Swapping side chains on a nanobody against TraH

The target, conjugal transfer protein TraH from Chryseobacterium, or possibly one domain of it: MKKTILNSSILLVISFFLFSCKKPKISFDLAKQELTECSNYGLKEVTIDNDSIDKKGFAVELPIILKWEGNTPTPRKISFNNVLKYYKITKDGKRLVSLKLMKNASYKISYHIIGKQDTEIKVWTNKNGKIYKATNENCDER

The starting binder, a nanobody of 114 residues: QVQLQESGGGLVQAGGSLRLSCAASGSISSFNRMGWYRQAPGKQREFVAISAGDNTRYAGSVKGRFTISRDNAKNTVYLQMNSLEPEDTAVYYCNVRGELGRYWGQGTQVTVSA

Predicted complex (target, then binder):
């Protein structure tokens, strides 16, 4: 009985490490213009920071916050072309009608999960304010 | 990762003062912007004050009443809040931004009674 319990404990630990090696992360699909949370936590609150710094050391704009306030389970995906109405878009405490990014800029998209490491990706916008490059474009391990 | 711990909140009468502290643990030297946000009941999180090097910036509603400062030796940022008004009632969040990312504290409640 002792050896059987120990062997089962070792197998469970090995199995846990194999299935739990991935940390929570986010990705941005360029074709869909869509942010994805790659685990099952959901995108409760996301902060979008402009990378540009003015001469005094401040970001050139205040952060944009996307916060889920719907009654259904928190989505794992946010379409930047069509943000769901229960994702409140705010900047400096003011509600925005739509998500608009500056042209020819770079942003960091941050996601915090209580009890986990924060995660962040960088994205770049083109002359039309659309994201054309991201540091992580899919949830797989490649 | 950086952990942020706010303290100094509480109940105060209008016209009173409070000093909030935010102590950072971990590697704070990579952060060049530290500041405060707040969220009142039923409202969205809004900017209050930020420090970047020797420069400071304030929301218009608190300018002249609030003062942000930092003590790099103690890895701590402060918010001195004077002439408090009931409209200042909110949860106040410490925030840092730098090369390693953006981090938020858990918040401290400030309640200003008439």
């Amino acid at each position: 009985m002792k050896k059987t319990i120990l062997n089962s404990s070792i197998l469970l630990v090995i199995s846990f490490f194999l299935f739990s090696c991935k940390k929570p992360k986010i990705s941005f699909d360029l074709a869909k213009q869509e942010l994805t949370e790659c685990s099952n936590y959901g995108l409760k609150e996301v902060t979008i920071d402009n990378d540009s710094i003015d001469k005094k050391g401040f970001a050139v704009e205040l952060p944009i916050i996307l916060k889920w306030e719907g009654n259904t389970p928190t989505p794992r995906k946010i379409s930047f072309n069509n943000v769901l109405k229960y994702y409140k878009i705010t900047k400096d405490g003011k509600r925005l009608v739509s998500l608009k990014l500056m042209k020819n800029a770079s942003y960091k998209i941050s996601y915090h999960i209580i009890g986990k490491q924060d995660t962040e990706i960088k994205v770049w916008t083109n002359k039309n304010g659309k994201i054309y490059k991201a540091t992580n474009e899919n949830c797989d391990e490649r | 990762q950086v952990q942020l711990q706010e303290s100094g909140g509480g109940l105060v009468q209008a016209g009173g003062s409070l000093r909030l502290s935010c102590a950072a643990s971990g590697s704070i030297s990579s952060f060049n912007r530290m500041g405060w946000y707040r969220q009142a009941p039923g409202k969205q999180r809004e900017f209050v004050a930020i420090s970047a090097g020797d420069n400071t910036r304030y929301a218009g509603s608190v300018k002249g009443r609030f003062t942000i400062s930092r003590d790099n030796a103690k890895n701590t940022v402060y918010l001195q809040m004077n002439s408090l008004e009931p409209e200042d009632t909110a949860v106040y969040y410490c925030n840092v931004r730098g090369e390693l990312g953006r981090y938020w504290g858990q918040g401290t409640q400030v309640t200003v009674s008439a």

The site spanned several strands of the target and their neighbouring loops. The binder's CDR2 gathered around Phe58 in one target loop, its CDR3 arginines reached the acidic Asp49 and Glu120, and its framework lay against Glu45, Leu62, Asp92 and Gly93. Residues are numbered sequentially along each chain, not by an antibody scheme. Every structure and verdict on binding here was predicted, and none was measured.

We began with I50M, in CDR2, where the binder's isoleucine rested against the target's Phe58. By the model, this variant was more likely to bind, and it became the current lead. Methionine kept the contact, and the binder's Arg45 picked up packing against the target's Ile65. A flexible, unbranched side chain may have settled more easily beside the ring.

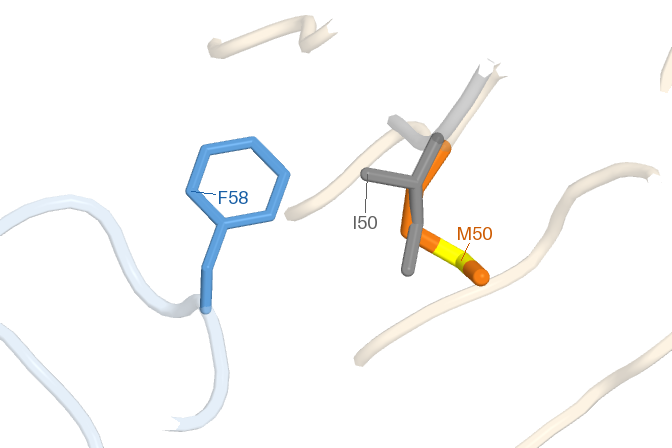
I50M beside Phe58, with the old side chain in gray, the new one in orange and the target in blue. Each close-up shows one of several predicted models, with close polar atoms joined by dashes; the text counts only contacts that most of the models share.

The next variant paired R33L in CDR1 with N55P in CDR2. Arg33 only grazed the target's Ile53 and Gly57 to Ala59, while Asn55 hydrogen-bonded to the backbone of its Lys56 and leaned on Lys56 and Phe58. The modelled likelihood of binding fell sharply. No reliable placement emerged. Proline cannot donate that hydrogen bond and constrains the backbone, but either swap could have been responsible.

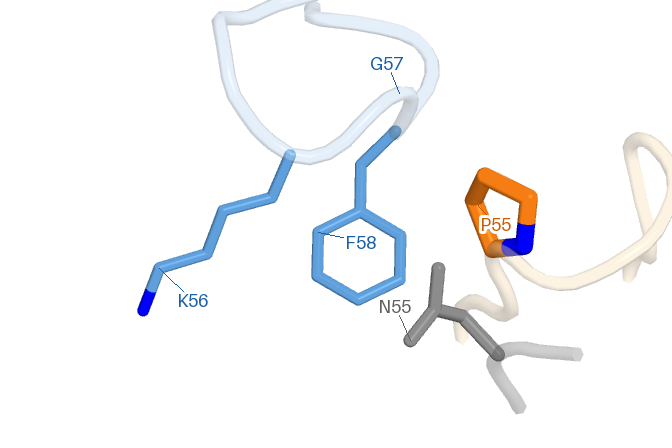
N55P with the target's Lys56, Gly57 and Phe58.

R102I changed a CDR3 arginine that lay against the target's Thr47 and formed a salt bridge with its Asp49. The model judged this variant far less likely to bind. It found no convincing pose, plausibly because a short hydrocarbon side chain offered the carboxylate no partner.

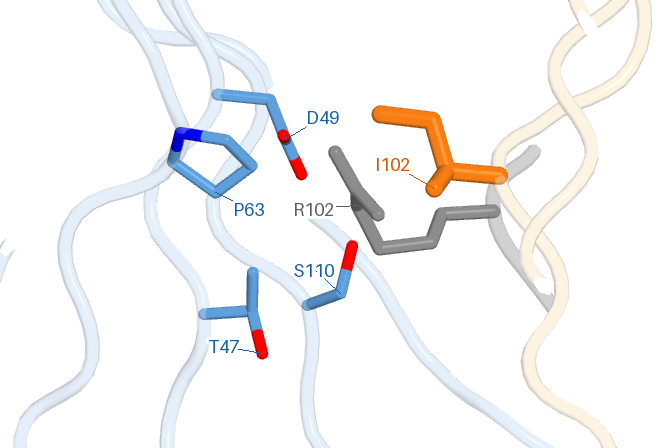
R102I with the target's Thr47, Asp49, Pro63 and Ser110.

Then came R33G with Y103F. Both old residues made only glancing contact, Arg33 with the target's Phe58 loop and Tyr103, in CDR3, with its Asp118. Binding became much less likely in the prediction. The binder had no settled position, and such light contacts did not explain why. Glycine may have loosened CDR1, or the tyrosine hydroxyl may have mattered.

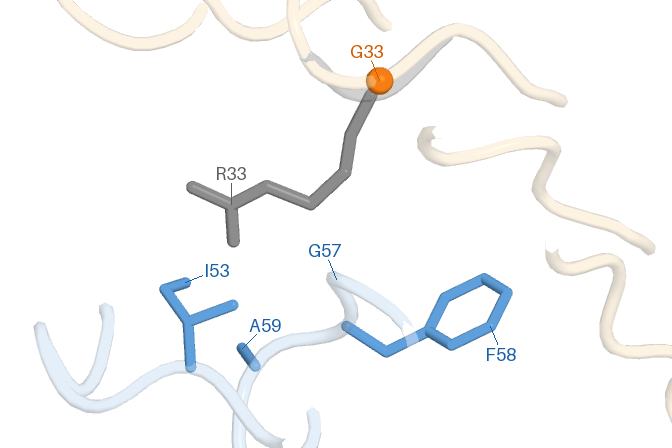
R33G laid onto the earlier pose, with the target's Ile53, Gly57, Phe58 and Ala59.

R102H returned to the arginine that met the target's Thr47 and Asp49. This variant was predicted to be less likely to bind than the current lead. Histidine still touched both residues, but the salt bridge became a hydrogen bond. The binder's Gln44 also lost a hydrogen bond to the target's Lys88, and its Arg97 lost the bridge to Glu120. Arginine, histidine and isoleucine ranked in that order, suggesting that Asp49 preferred a positive charge, with a polar partner second best.

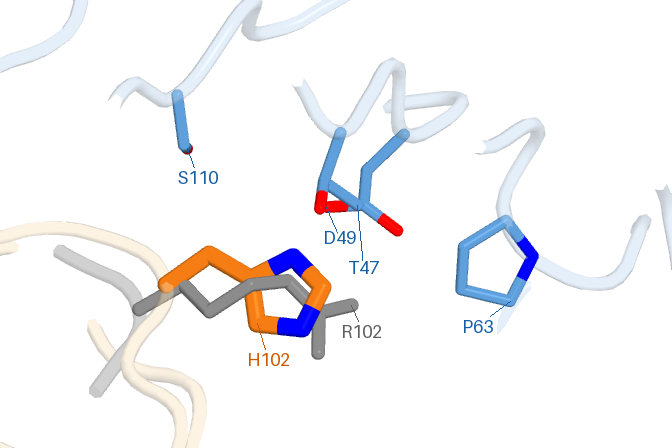
R102H with the target's Thr47, Asp49, Pro63 and Ser110.

Back in CDR2, T56S was combined with R57Q. Thr56 brushed the target's Phe58, and Arg57 packed against it. By the model, the pair left the nanobody far less likely to bind. It could not be placed with confidence. Losing arginine's long, charged side chain from the ring was a plausible cause, though the two swaps were not separated.

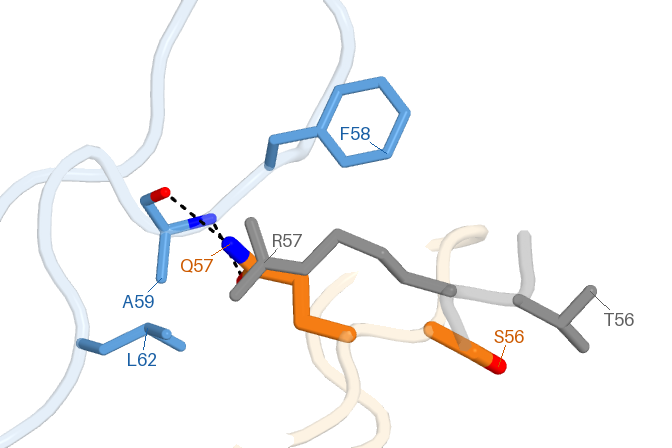
T56S and R57Q with the target's Phe58, Ala59 and Leu62.

R57I changed that arginine alone, again at its contact with the target's Phe58. The predicted chance of binding dropped steeply. With no dependable pose to inspect, I can only infer that hydrophobicity was not enough. Arginine can lay its flat, charged tip on an aromatic ring, and in the starting design it had also reached the target's Asp54.

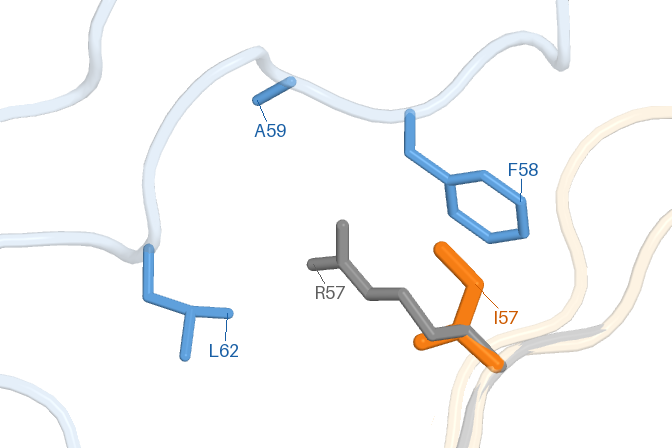
R57I laid onto the earlier pose, with the target's Phe58, Ala59 and Leu62.

Another variant combined the reversion M50I with G101F in CDR3. Met50 sat against the target's Phe58, and Gly101 just skimmed its Glu120. This came out much less likely to bind, by the model. No trustworthy pose was found. Isoleucine had been accommodated in the starting design, which cast suspicion on the new ring without isolating it.

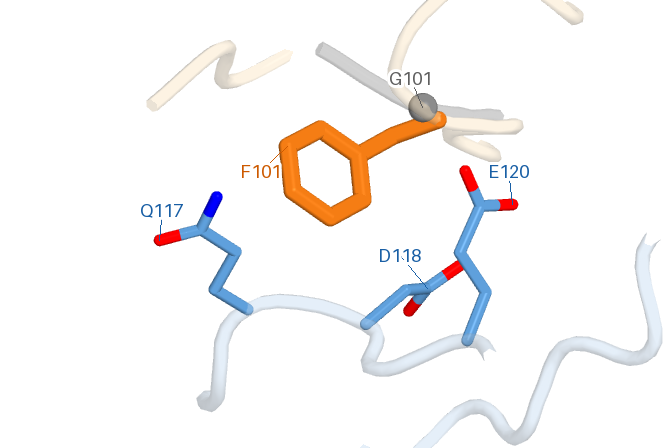
G101F laid onto the earlier pose, with the target's Gln117, Asp118 and Glu120.

R33Q and S51T were then made together. Arg33 sat at the fringe of the target's Phe58 loop, and Ser51, in CDR2, lightly touched Phe58 itself. The model rated this variant more likely to bind, so it took over as the current lead, carrying Met50 along. Gln33 hydrogen-bonded to the backbone of the target's Gly57, while Thr51 stayed peripheral. The binder's Arg97 gave up its bridge to Glu120, left the like-charged Lys108, and bonded to the target's backbone at Asn50 and Asp51. Less favorably, the binder's Arg102 lost contact with Thr47 and its Arg45 neared Lys67. The new hydrogen bonds may have outweighed those costs, but neither swap could take sole credit.

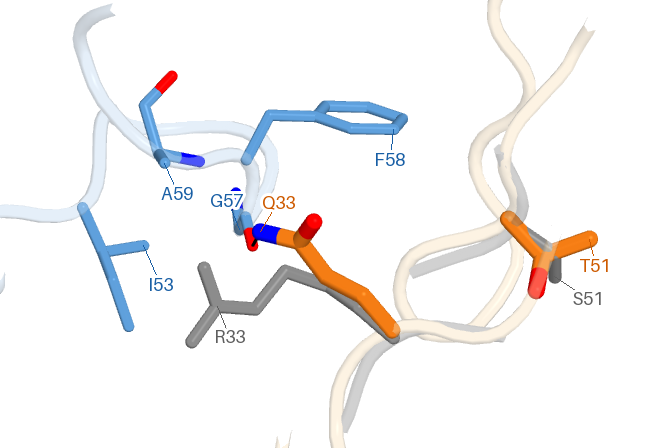
R33Q and S51T with the target's Ile53, Gly57, Phe58 and Ala59.

Next, Q33R was paired with L100D in CDR3. Gln33 held the backbone of the target's Gly57, and Leu100 grazed its Lys108 and Glu120. Binding was now less likely, according to the model. Arginine kept the Gly57 bond, so that bond did not require glutamine, and aspartate only brushed Glu120. The binder's Arg97 traded its backbone bonds for Glu120 and Lys108 again, and its Arg45 slipped off Ile65. That rearrangement, or placing two acids close together, may have been the cost.

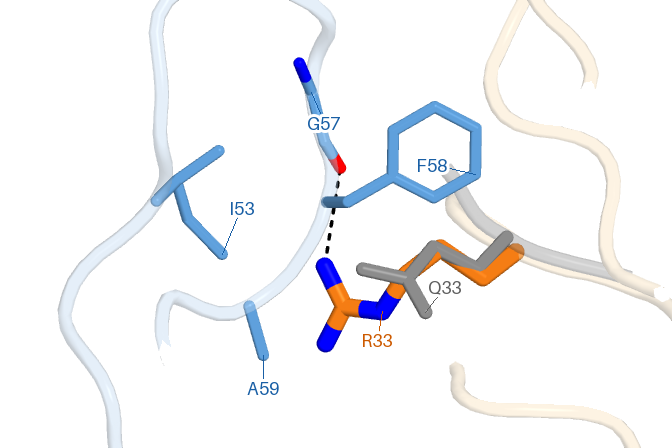
Q33R with the target's Ile53, Gly57, Phe58 and Ala59.

L100I was a single swap of the leucine lying loosely by the target's Lys108 and Glu120. The model found it less likely to bind than the current lead. Isoleucine kept only a faint touch on Glu120, and the binder's Trp104 stopped packing on the target's Ile65. Branching nearer the backbone perhaps disturbed the shape of CDR3.

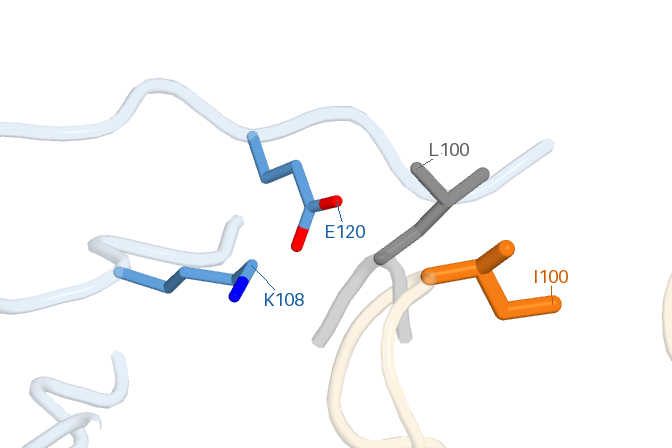
L100I with the target's Lys108 and Glu120.

R57N came with L100K. In the current lead, Arg57 both packed on the target's Phe58 and formed a salt bridge with its Asp54, while Leu100 lay near Lys108 and Glu120. The modelled prospect of binding fell a long way. The whole binder shifted, leaving Asn57 just touching the target's Ile65 and Thr90, Lys100 without a steady partner, and Tyr103 off Asp118. This fitted the idea of Arg57 as an anchor, although the lysine may have contributed.

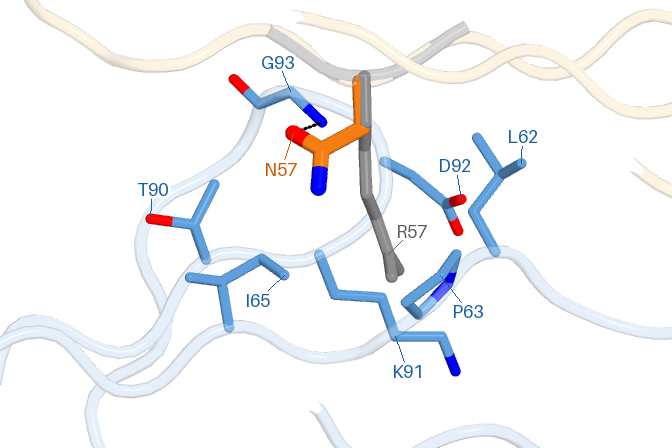
R57N, with the old binder laid onto the new pose, and the target's Leu62, Pro63, Ile65 and Thr90 to Gly93.

G101F was then made by itself, at a glycine now in slight contact with the target's Lys108. By the model, it was far less likely to bind. The ring merely grazed Glu120, while hydrogen bonds vanished from the binder's Gln33, Phe47 and Arg97 to the target's Gly57, Asp92 and Asp51, respectively. Such scattered losses suggested that CDR3 needed glycine's small size or backbone freedom.

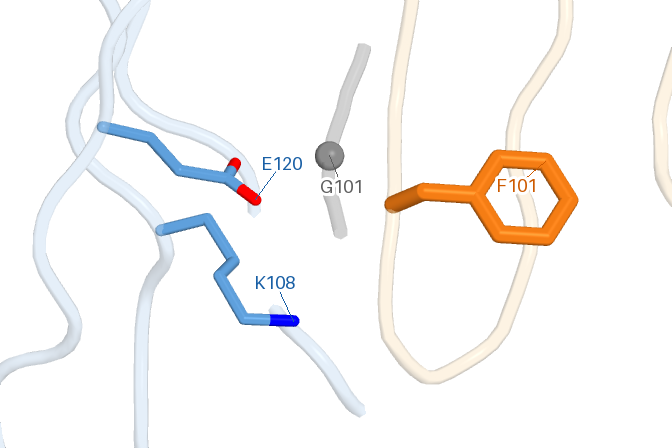
G101F with the target's Lys108 and Glu120.

M50F replaced the methionine that rested on the target's Phe58. The prediction made this variant much less likely to bind. Phenylalanine touched Leu62 as well as Phe58, and the binder's Arg102 gained a bridge to Asp51, though it also approached Lys108. Meanwhile the binder's Gln33 switched from Gly57 to Ala59, and its Phe47 lost the bond to Asp92. The rigid ring probably pushed its neighbours out of register, despite the added contacts.

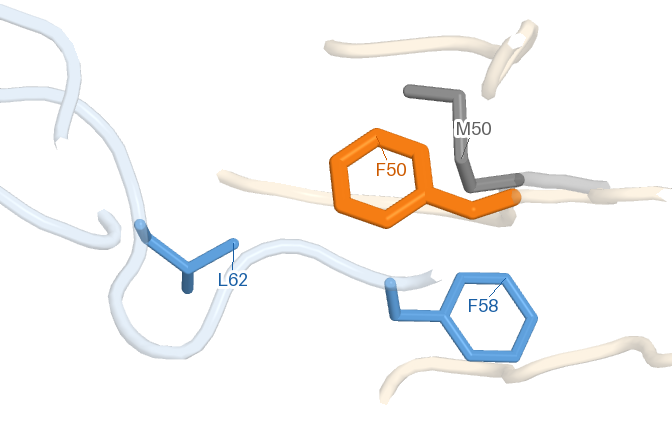
M50F with the target's Phe58 and Leu62.

A52F altered a CDR2 alanine tucked against the target's Gly57 and Phe58. Predicted binding became far less likely. Phenylalanine met the same two residues, but the binder's Gln33 lost its bond to Gly57 and its Arg45 came off Ile65. The space apparently suited a methyl group better than a ring.

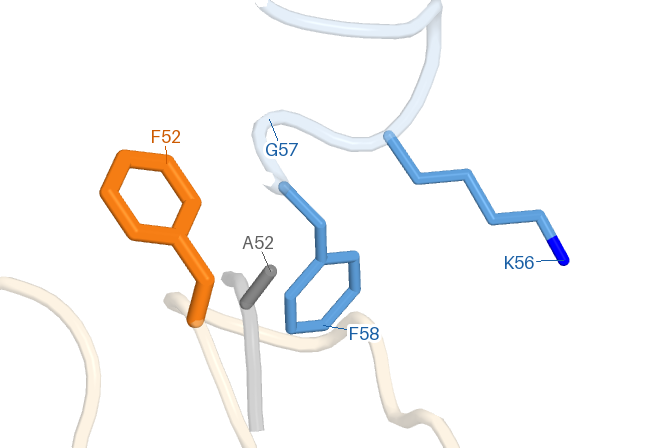
A52F with the target's Lys56, Gly57 and Phe58.

The best design overall carried R33Q, I50M and S51T. By the model, it was far more likely to bind than the start, and its interface was predicted with confidence.

Its sequence was: QVQLQESGGGLVQAGGSLRLSCAASGSISSFNQMGWYRQAPGKQREFVAMTAGDNTRYAGSVKGRFTISRDNAKNTVYLQMNSLEPEDTAVYYCNVRGELGRYWGQGTQVTVSA

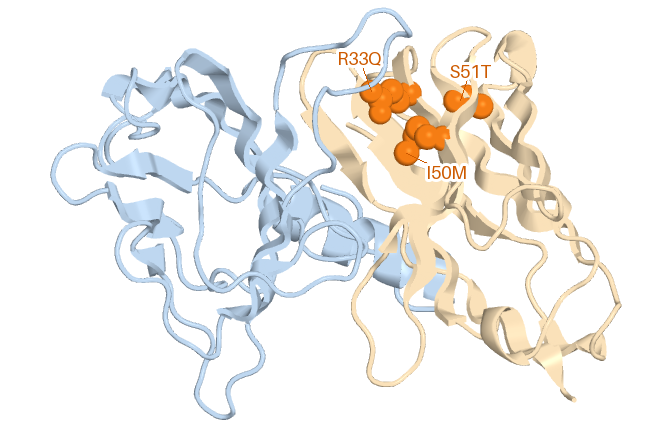
The final complex, with the target in pale blue, the binder in pale orange and the side chains changed from the start as orange spheres.

So what did this target want? Around its Phe58 loop, the predictions favored a close-fitting set of binder residues: flexible Met50, small Ala52, and Arg57 spanning the ring and Asp54. They also favored Gln33 with Thr51 and the retention of Asn55, with residues 33 and 55 bonding to the loop's backbone, though these were tested only in pairs. At the target's Asp49, they favored a long, positive side chain at binder position 102, supported by Arg97. The binder's Arg45, Phe47 and Trp104 added contacts with Glu45, Leu62 and Ile65, but were never varied.

The predictions argued against replacing the binder's Arg57 or Arg102 with shorter, uncharged residues, and against phenylalanine at 50, 52 or 101. They also favored keeping Leu100 and Gly101, which hardly touched the target but may have shaped the loop that did.